# Editing an antibody against a bacterial cohesin domain

A surface built from β-strands poses a mixed chemical problem: exposed backbone needs hydrogen-bond partners, while greasy side chains lie close to charges that are costly to pull out of water. Here an antibody Fv faces such a site on a cohesin domain-containing protein from Microbacteriaceae. All structures and outcomes below are computed, with no binding measured.

Target sequence: MYGVPVDIDLSFLLDRRLESVSFGQFQLQLRFDERVRLSIESVYRIDKAGSVLVYDETPAGAADVVALLSMNVTNAYRLSKDAIRIEFGDSRALEAVDDSVQYESFQIWNGDAIIVV

Starting antibody: VH: DVQLQESGPSLVKPSQTLSLTCSVTGDSITDDSWSWIRKFPGNRLEYMGYVIYSGVAFYNPSLKSRISITRDTSKNQYYLDLNSVTTEDTATYYCANYSLKYWGQGTLVTVSA VL: DIVLTQSPATLSVTPGNSVSLSCRASQSLNLNLHWYQQKSHESPRLLIKYARRRESGIPSRFRGRGRGTRFRLSINSVETEDFGMYFCQQWSFESSTFGGGTKLEIK

The two are predicted to dock like this:
Amino acid sequence: MYGVPVDIDLSFLLDRRLESVSFGQFQLQLRFDERVRLSIESVYRIDKAGSVLVYDETPAGAADVVALLSMNVTNAYRLSKDAIRIEFGDSRALEAVDDSVQYESFQIWNGDAIIVV
Amino acid sequence: DVQLQESGPSLVKPSQTLSLTCSVTGDSITDDSWSWIRKFPGNRLEYMGYVIYSGVAFYNPSLKSRISITRDTSKNQYYLDLNSVTTEDTATYYCANYSLKYWGQGTLVTVSA
Amino acid sequence: DIVLTQSPATLSVTPGNSVSLSCRASQSLNLNLHWYQQKSHESPRLLIKYARRRESGIPSRFRGRGRGTRFRLSINSVETEDFGMYFCQQWSFESSTFGGGTKLEIK
């Protein structure tokens, strides 16, 4: 477990539209492009204009994640040692959190490049 | 291990600026985001704000008009400035990392004429 | 504004007995609730994150439960080192809110 890389560059997400969301029993996947996606296998946070809800990898957060479909990414950055933040229009954001000591918490795909956290 | 230590004056007069320093060892401040929290007499905790490693800061709305959190990466330190203090700002001030896992020991600041 | 209401304000217990502390949120947080302990003259210590996940190094007698608006911290077989203040906490993006605390004291 290494946390979010200090030099992570998330600029490839800017202006991309969230095009699909998939829930498995143990993971959530967000696709911004055929080759650009985020897979979440631990805790994530949904920010709705400053009100934050936290979900684990179960589909309990599905309504809040689906509400982000077709929104464009307006900002994306390393929030802390353990978290990234992806901001959408309408004052909404999703934060992926590195909270697992035994397993990967999330993965980010940019074509063939993979960042595993 | 990450260690944090607050330093600054223990007594500040009303209307002045309270200025505190947090010195971080065992990690670079560019590797995380960093918070200030205070505890009032009577054991009430208040989160004051944080600065992310890019230097952008976020503040508790109740303090937004008087607070500034900044950093100096060359000294591995970050700072709290709280303007126009009153006796109601008397508290123990803590620095901590963003996730509030690592805390300093706290420093009591008394605001008194 | 999120308000966290902790009850009871004070809880007296004989070591060896078990207790349960309550935290209620003014709106649903789902799992956005964390528990801290603060003993006299010490800094707060993270016990439970995300309602149910015990922090590394925290004894298994501490357990978090709940989701949404109602949360509990259980301490099974209270030990003398457990006396002190307990706070619940939640995150908003720009800030955070703590509950008013529960004082756990020896009976």
């Amino acid at each position: 477990m290494y946390g979010v890389p200090v030099d992570i560059d998330l600029s490839f997400l800017l202006d991309r539209r969230l095009e699909s969301v998939s829930f498995g029993q143990f993971q959530l996947q967000l696709r911004f492009d055929e080759r650009v996606r985020l897979s979440i296998e631990s805790v994530y946070r949904i920010d709705k204009a400053g009100s934050v809800l936290v979900y684990d990898e179960t589909p309990a957060g599905a309504a809040d994640v689906v509400a982000l479909l077709s929104m464009n990414v307006t900002n994306a950055y390393r929030l802390s040692k353990d978290a990234i933040r992806i901001e959408f229009g309408d004052s909404r954001a999703l934060e992926a959190v590195d909270d697992s000591v035994q397993y990967e918490s999330f993965q980010i795909w940019n074509g063939d490049a993979i960042i595993v956290v | 291990d990450v260690q944090l230590q607050e330093s600054g004056p223990s007594l500040v007069k009303p209307s002045q600026t309270l200025s505190l320093t947090c010195s971080v060892t065992g990690d670079s401040i560019t590797d995380d985001s960093w918070s200030w929290i205070r505890k009032f007499p009577g054991n009430r905790l208040e989160y004051m704000g944080y600065v992310i490693y890019s230097g952008v800061a976020f503040y508790n709305p109740s303090l937004k008009s008087r607070i500034s959190i900044t950093r100096d990466t060359s000294k591995n330190q970050y700072y709290l400035d709280l303007n126009s203090v009153t006796t109601e700002d008397t508290a123990t001030y803590y620095c901590a990392n963003y996730s509030l896992k690592y805390w300093g020991q706290g420093t009591l600041v008394t605001v008194s004429a | 504004d999120i308000v966290l209401t902790q009850s009871p304000a004070t809880l007296s217990v004989t070591p060896g007995n078990s207790v349960s502390l309550s935290c209620r949120a003014s709106q649903s947080l789902n799992l956005n609730l964390h528990w801290y302990q603060q003993k006299s003259h010490e800094s707060p210590r993270l016990l439970i994150k995300y309602a149910r996940r015990r922090e590394s190094g925290i004894p298994s007698r501490f357990r978090g439960r709940g989701r949404g608006t109602r949360f509990r911290l259980s301490i099974n077989s209270v030990e003398t080192e457990d006396f002190g203040m307990y706070f619940c906490q939640q995150w908003s993006f720009e800030s955070s809110t703590f509950g008013g605390g529960t004082k756990l004291e020896i009976k």

Antibody residues are labelled VH or VL, and unlabelled residues belong to the target. Numbering is sequential along each chain, not an antibody scheme. Each mutant is compared with the reference, the best design so far.

## VL L29F and VL Y50M

VL Leu29 makes a backbone-to-backbone hydrogen bond with Val54. VL Tyr50, in CDR-L2, rests against Val43, Val54 and Asp99 and hydrogen-bonds to Arg45.

Predicted affinity decreases sharply, and no reliable complex emerges. Methionine cannot replace tyrosine's ring or hydroxyl, although the bulkier phenylalanine could also disturb the backbone pairing.

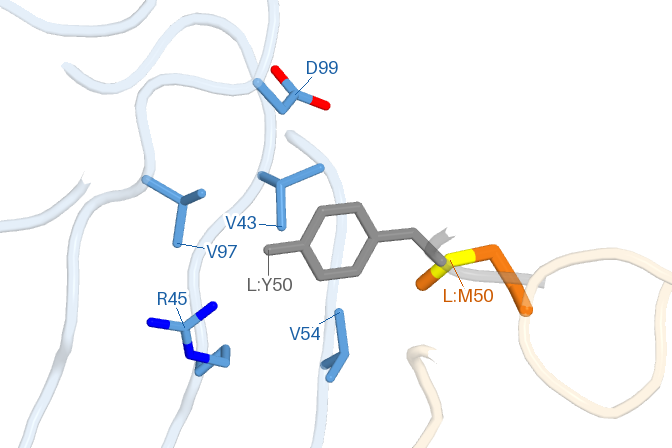
VL Y50M near Val43, Arg45, Val54 and Asp99, with the old side chain gray, the new one orange and target residues blue. Only one of the repeated predictions is pictured each time, with dashes for its possible hydrogen bonds; only those that persist from model to model count as bonds in the text.

## VH D31S and VH I52L

VH Asp31, in CDR-H1, touches Val6 and bonds to Arg78 through its backbone. VH Ile52, in CDR-H2, leans on Tyr77.

The pair is computed to be favorable and becomes the reference. VH Ser31 keeps the backbone bond but leaves Val6, while VH Leu52 meets Leu79. Leucine may fit this hydrophobic patch better, or removing a charge beside Val6 may help.

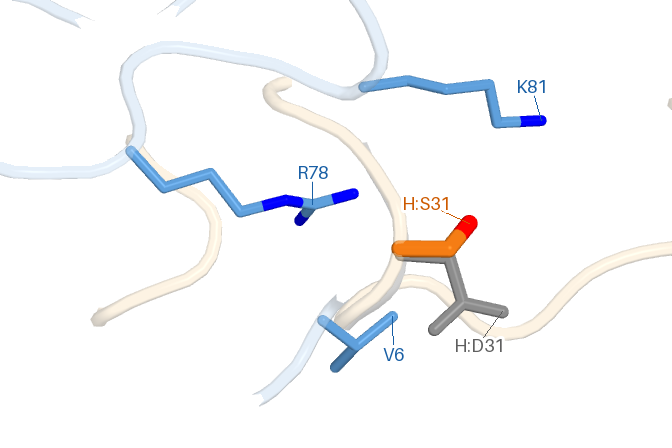
VH D31S beside Val6, Arg78 and Lys81.

## VL W91Q and VL F93H

In CDR-L3, VL Trp91 only grazes Val52, and VL Phe93 lies against Arg85.

Predicted affinity increases, so both edits carry forward. VL Gln91 remains peripheral, while VL His93 keeps the Arg85 contact and adds a hydrogen bond to Tyr77. Elsewhere, VH Tyr50 reaches Leu79 and VL Asn30 reaches Leu53. A ring that can hydrogen-bond plausibly suits this polar spot, though shedding tryptophan's bulk may contribute.

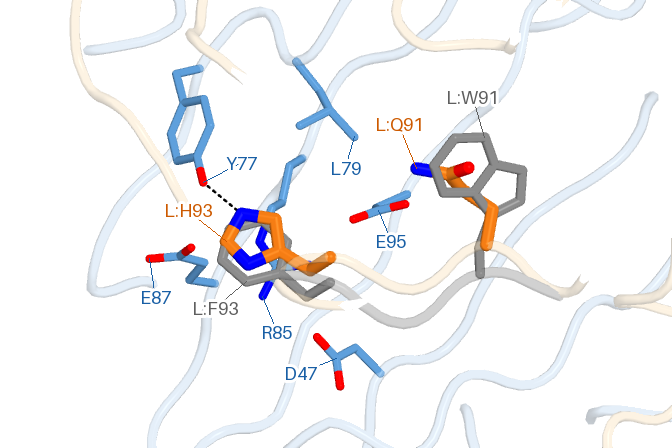
VL F93H and VL W91Q with Asp47, Tyr77, Arg85 and Glu95.

## VH Y98E and VL N32S

VH Tyr98, in CDR-H3, covers Leu79 and Ser80. VL Asn32 touches Val54 and hydrogen-bonds to the Val52 backbone.

This mutant is computed to be strongly unfavorable, and its binding position is uncertain. Glutamate is probably a poor cover for leucine, and serine may be too short to reach the backbone.

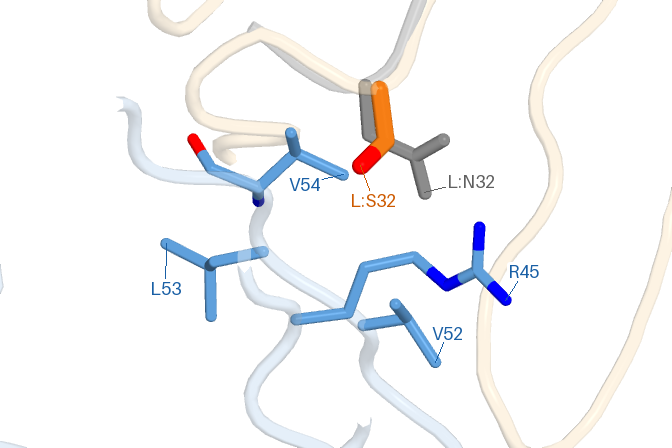
VL N32S, overlaid on the reference pose, near Arg45, Val52 and Val54.

## VH S33N and VH Y98V

VH Ser33 hydrogen-bonds to the backbone of Leu79, the residue that VH Tyr98 covers along with Ser80.

A large decrease in predicted affinity follows, without a dependable pose. Asparagine may crowd the backbone contact, while valine, though hydrophobic, lacks tyrosine's reach.

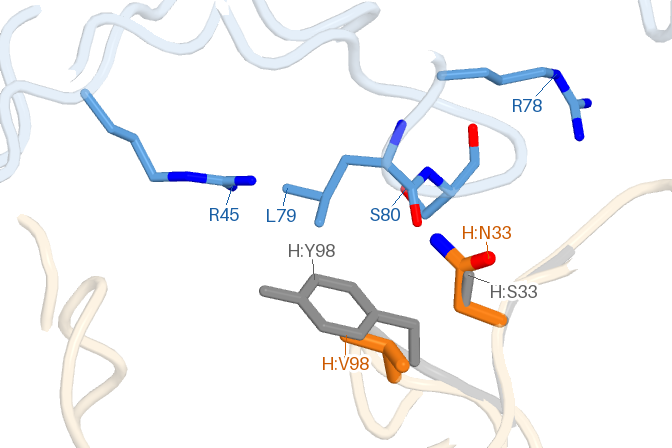
VH Y98V and VH S33N, overlaid on the reference pose, near Leu79 and Ser80.

## VH D32L and VH Y53F

VH Asp32 touches Lys81 and hydrogen-bonds to its backbone. VH Tyr53 lies against Arg78.

Predicted affinity decreases steeply, and the antibody cannot be placed with confidence. Both edits remove polar groups. Leucine's side chain cannot hydrogen-bond, a plausible cause, but the missing tyrosine hydroxyl may matter too.

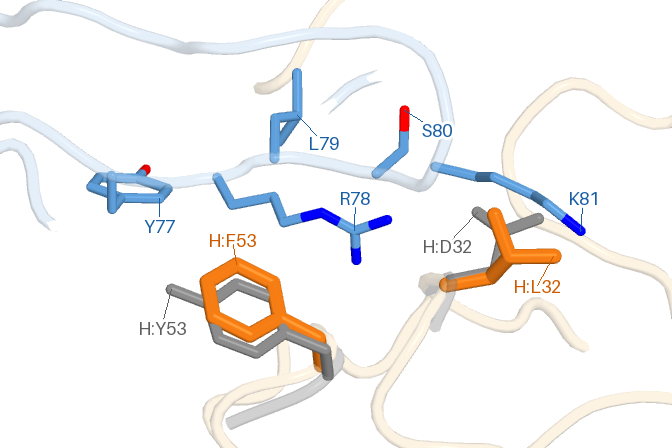
VH Y53F and VH D32L, overlaid on the reference pose, near Arg78 and Lys81.

## VH L52A and VL L31Y

VH Leu52 now spans Tyr77 and Leu79. VL Leu31 pairs with the Val54 backbone and nestles against Val54 and Asp56.

The combination is computed to be highly unfavorable, leaving no trustworthy contacts to inspect. Alanine probably leaves the hydrophobic patch uncovered, and tyrosine may be too large beside the paired backbones.

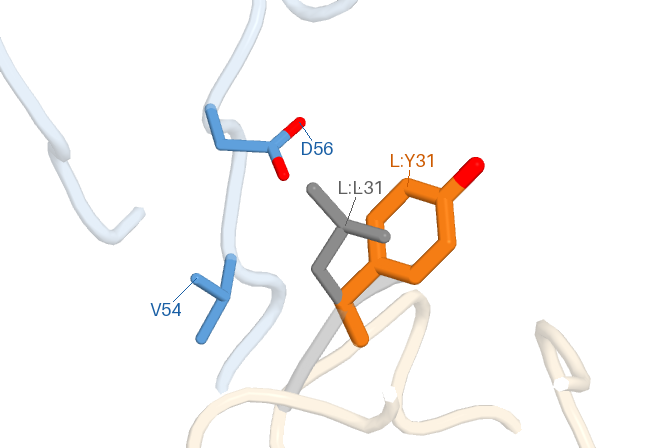
VL L31Y beside Val54 and Asp56.

## VH L52S and VL Y50R

These edits replace VH Leu52, on Tyr77 and Leu79, and VL Tyr50, which covers Val43 and Val54 and bonds to Arg45.

Predicted affinity decreases greatly, and the pose is unresolved. Both edits likely sacrifice hydrophobic packing, and the new arginine could also be repelled by Arg45.

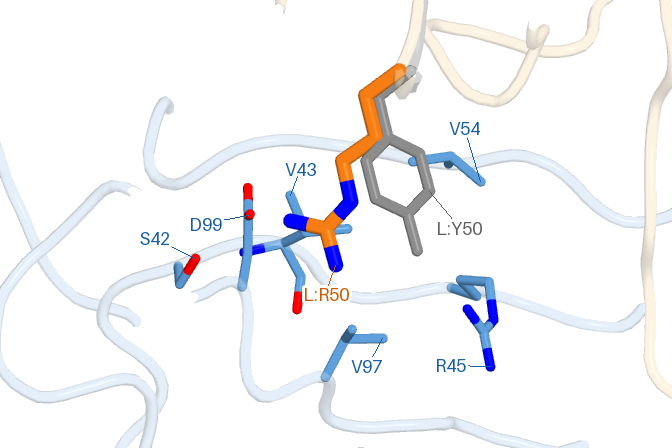
VL Y50R, overlaid on the reference pose, near Val43, Arg45, Val54 and Asp99.

## VL N30E and VL S95R

VL Asn30, in CDR-L1, sits against Leu53 and Tyr55 and hydrogen-bonds to the Val54 backbone. VL Ser95 has no consistent partner.

Predicted affinity increases, making this mutant the reference. VL Glu30 keeps the packing but loses the hydrogen bond, and VL Arg95 just brushes Gly50. VL His93 trades its Arg85 contact for a hydrogen bond to Glu95, while VH Tyr50 eases off Leu79. These contacts do not clearly explain the gain.

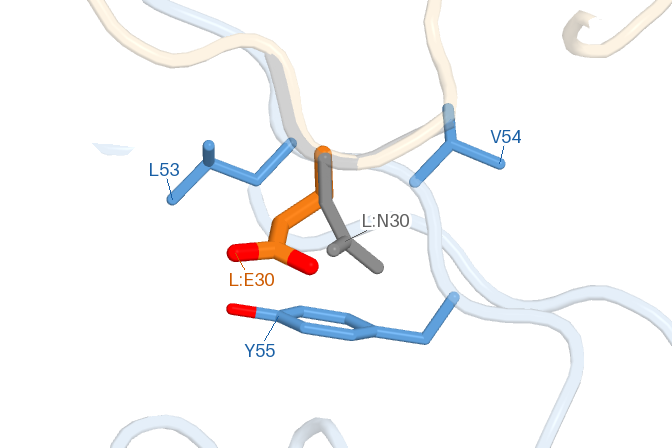
VL N30E beside Leu53, Val54 and Tyr55.

## VH D27Y and VL R53Y

Both original residues form salt bridges: VH Asp27 with Lys81, and VL Arg53 with Asp56 and Asp99.

The swap is computed to be very unfavorable. VH Tyr27 still touches Lys81, VL Tyr53 hydrogen-bonds to Asp56, and VL Arg52 picks up a salt bridge to Asp56. VL His93 shifts from Glu95 back to Arg85. The new contacts apparently cannot make up for the original charge pairs.

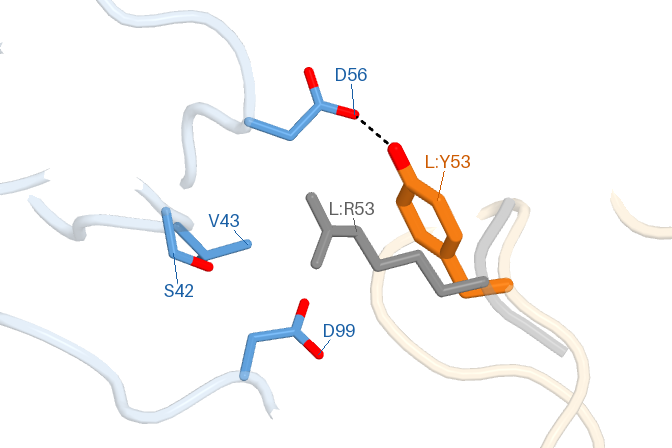
VL R53Y with Ser42, Val43, Asp56 and Asp99.

## VH V56R and VH K101E

Neither VH Val56, in CDR-H2, nor VH Lys101, in CDR-H3, makes lasting contact with the target.

Predicted affinity is essentially unchanged, and the reference stays. VH Arg56 skims Asn75 and Tyr77. VH Glu101 forms a salt bridge with Lys81, but VH Asp27 loses its own, and the new acid sits near Asp82. One charge pair seems simply to replace another.

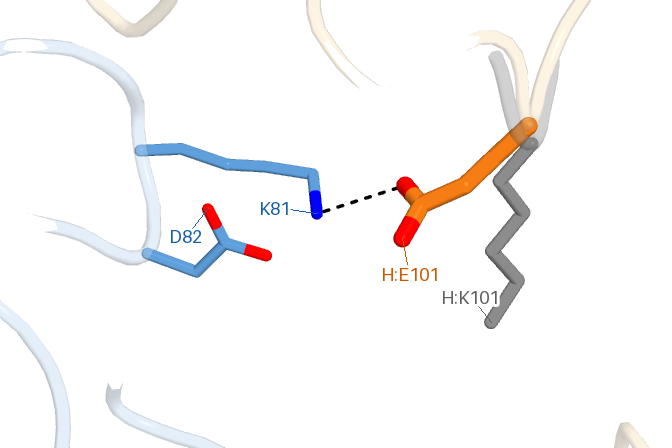
VH K101E beside Lys81 and Asp82.

## VH T30V and VL S92I

VH Thr30 lightly touches Val6 and Arg78, while VL Ser92 rests on Val52.

Here predicted affinity decreases. VH Val30 gains a backbone hydrogen bond to Arg78 and VL Ile92 spreads over Ser51 and Val52, but VL Gln27 loses its hydrogen bond to Ser51. The larger isoleucine may displace that polar partner.

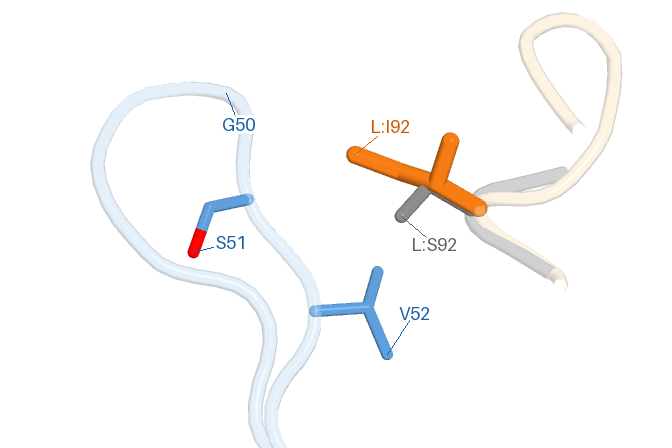
VL S92I beside Gly50, Ser51 and Val52.

## VH S31E and VH Y50N

VH Ser31 bonds to Arg78 through its backbone, and VH Tyr50 scarcely reaches Leu79.

The edits are computed to be unfavorable. VH Glu31 keeps the bond and touches Val6, VH Asn50 has no stable contact, and VL His93 leaves Glu95 for Arg85. Designs with serine at VH 31 have now outperformed both acids, suggesting a cost for negative charge beside Val6, though neither comparison isolates it.

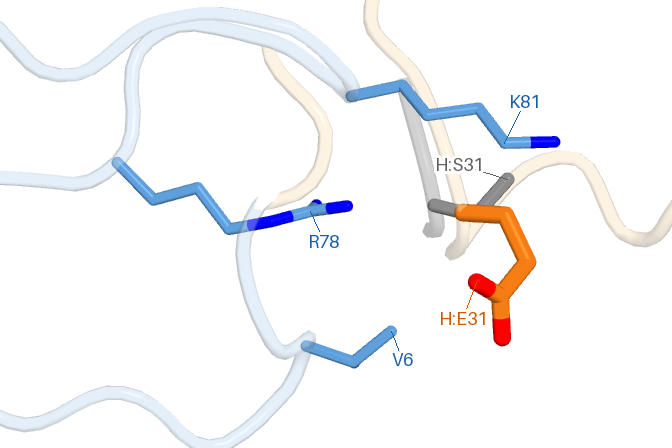
VH S31E with Val6, Arg78 and Lys81.

## VH L52R and VL E30G

VH Leu52 covers Tyr77 and Leu79, and VL Glu30 lies along Leu53 and Tyr55.

The result is a decrease in predicted affinity. VH Arg52 touches and hydrogen-bonds to Tyr77 but abandons Leu79, while VL Gly30 only grazes Leu53 and Val54. VL Arg95 settles onto Gly50, which probably cannot offset the lost packing.

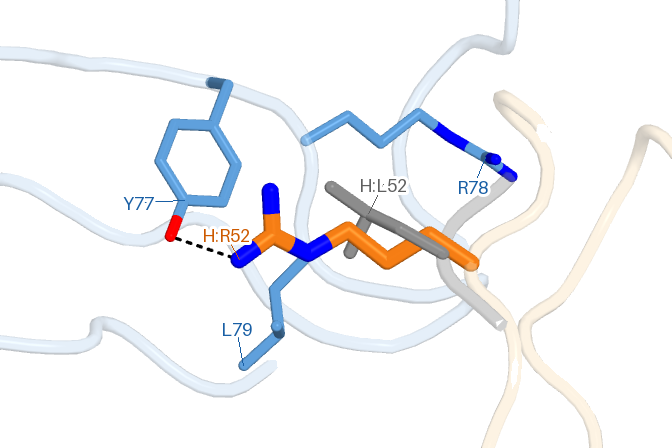
VH L52R beside Tyr77, Arg78 and Leu79.

## VH D27S and VL S92D

VH Asp27 pairs with Lys81, and VL Ser92 sits against Val52.

This mutant is computed to be strongly unfavorable, with no convincing pose. Serine cannot form the salt bridge, and aspartate may be costly to bury against valine.

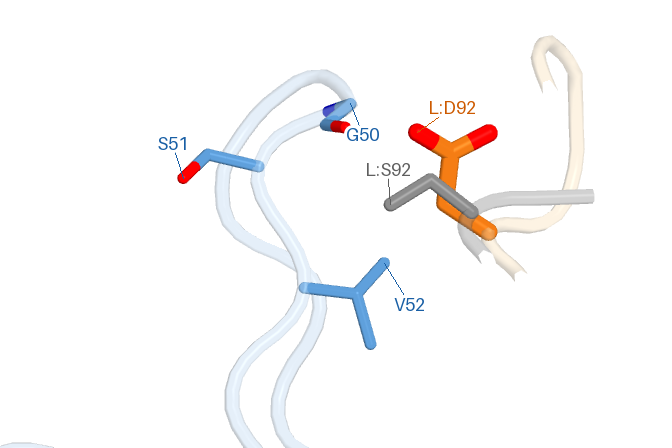
VL S92D, overlaid on the reference pose, near Gly50, Ser51 and Val52.

## The design with the retained edits

The best design carries VH D31S and I52L with VL N30E, W91Q, F93H and S95R. Its predicted affinity is far higher than at the start, and its interface is modelled with confidence.

Final antibody: VH: DVQLQESGPSLVKPSQTLSLTCSVTGDSITSDSWSWIRKFPGNRLEYMGYVLYSGVAFYNPSLKSRISITRDTSKNQYYLDLNSVTTEDTATYYCANYSLKYWGQGTLVTVSA VL: DIVLTQSPATLSVTPGNSVSLSCRASQSLELNLHWYQQKSHESPRLLIKYARRRESGIPSRFRGRGRGTRFRLSINSVETEDFGMYFCQQQSHERSTFGGGTKLEIK

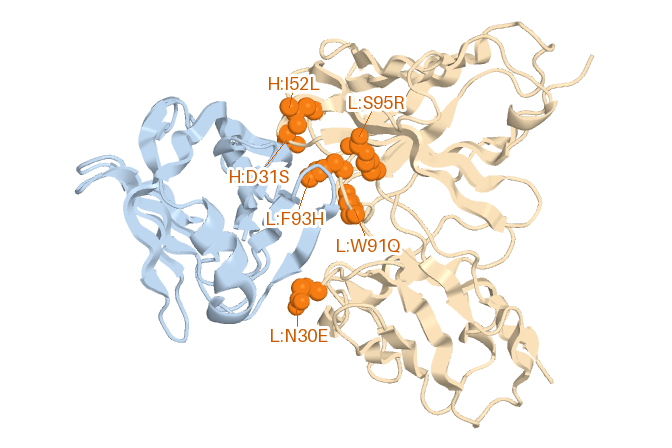
The final complex, with the target pale blue, the antibody pale orange and side chains that differ from the start as orange spheres.

## What this target wants

Because edits come in pairs, preferences at single positions are inferences. Along Val52 to Asp56, the predictions favor hydrogen bonds to the target's backbone from VL Leu29, Leu31 and Asn32, with a side chain at VL 30 that reaches Leu53 and Tyr55. They favor hydrophobic cover from VL Tyr50 over Val43 and Val54, and from VH Leu52 and VH Tyr98 around Leu79.

Around these patches, the preferred partners are polar. VH Asp32 and VH Ser33 bond to backbone, VH Tyr53 lies on Arg78, and VL His93 ends up hydrogen-bonded to Asp47 and Glu95. Opposite charges pair VH Asp27 with Lys81, VL Arg53 with Asp56 and Asp99, and VL Lys49 with Asp99. Small, neutral serines suit VH 31 and VL 92.

The predictions argue against shrinking or charging the hydrophobic cover, removing salt bridges without replacing them, and putting acids or bulk at those two serines.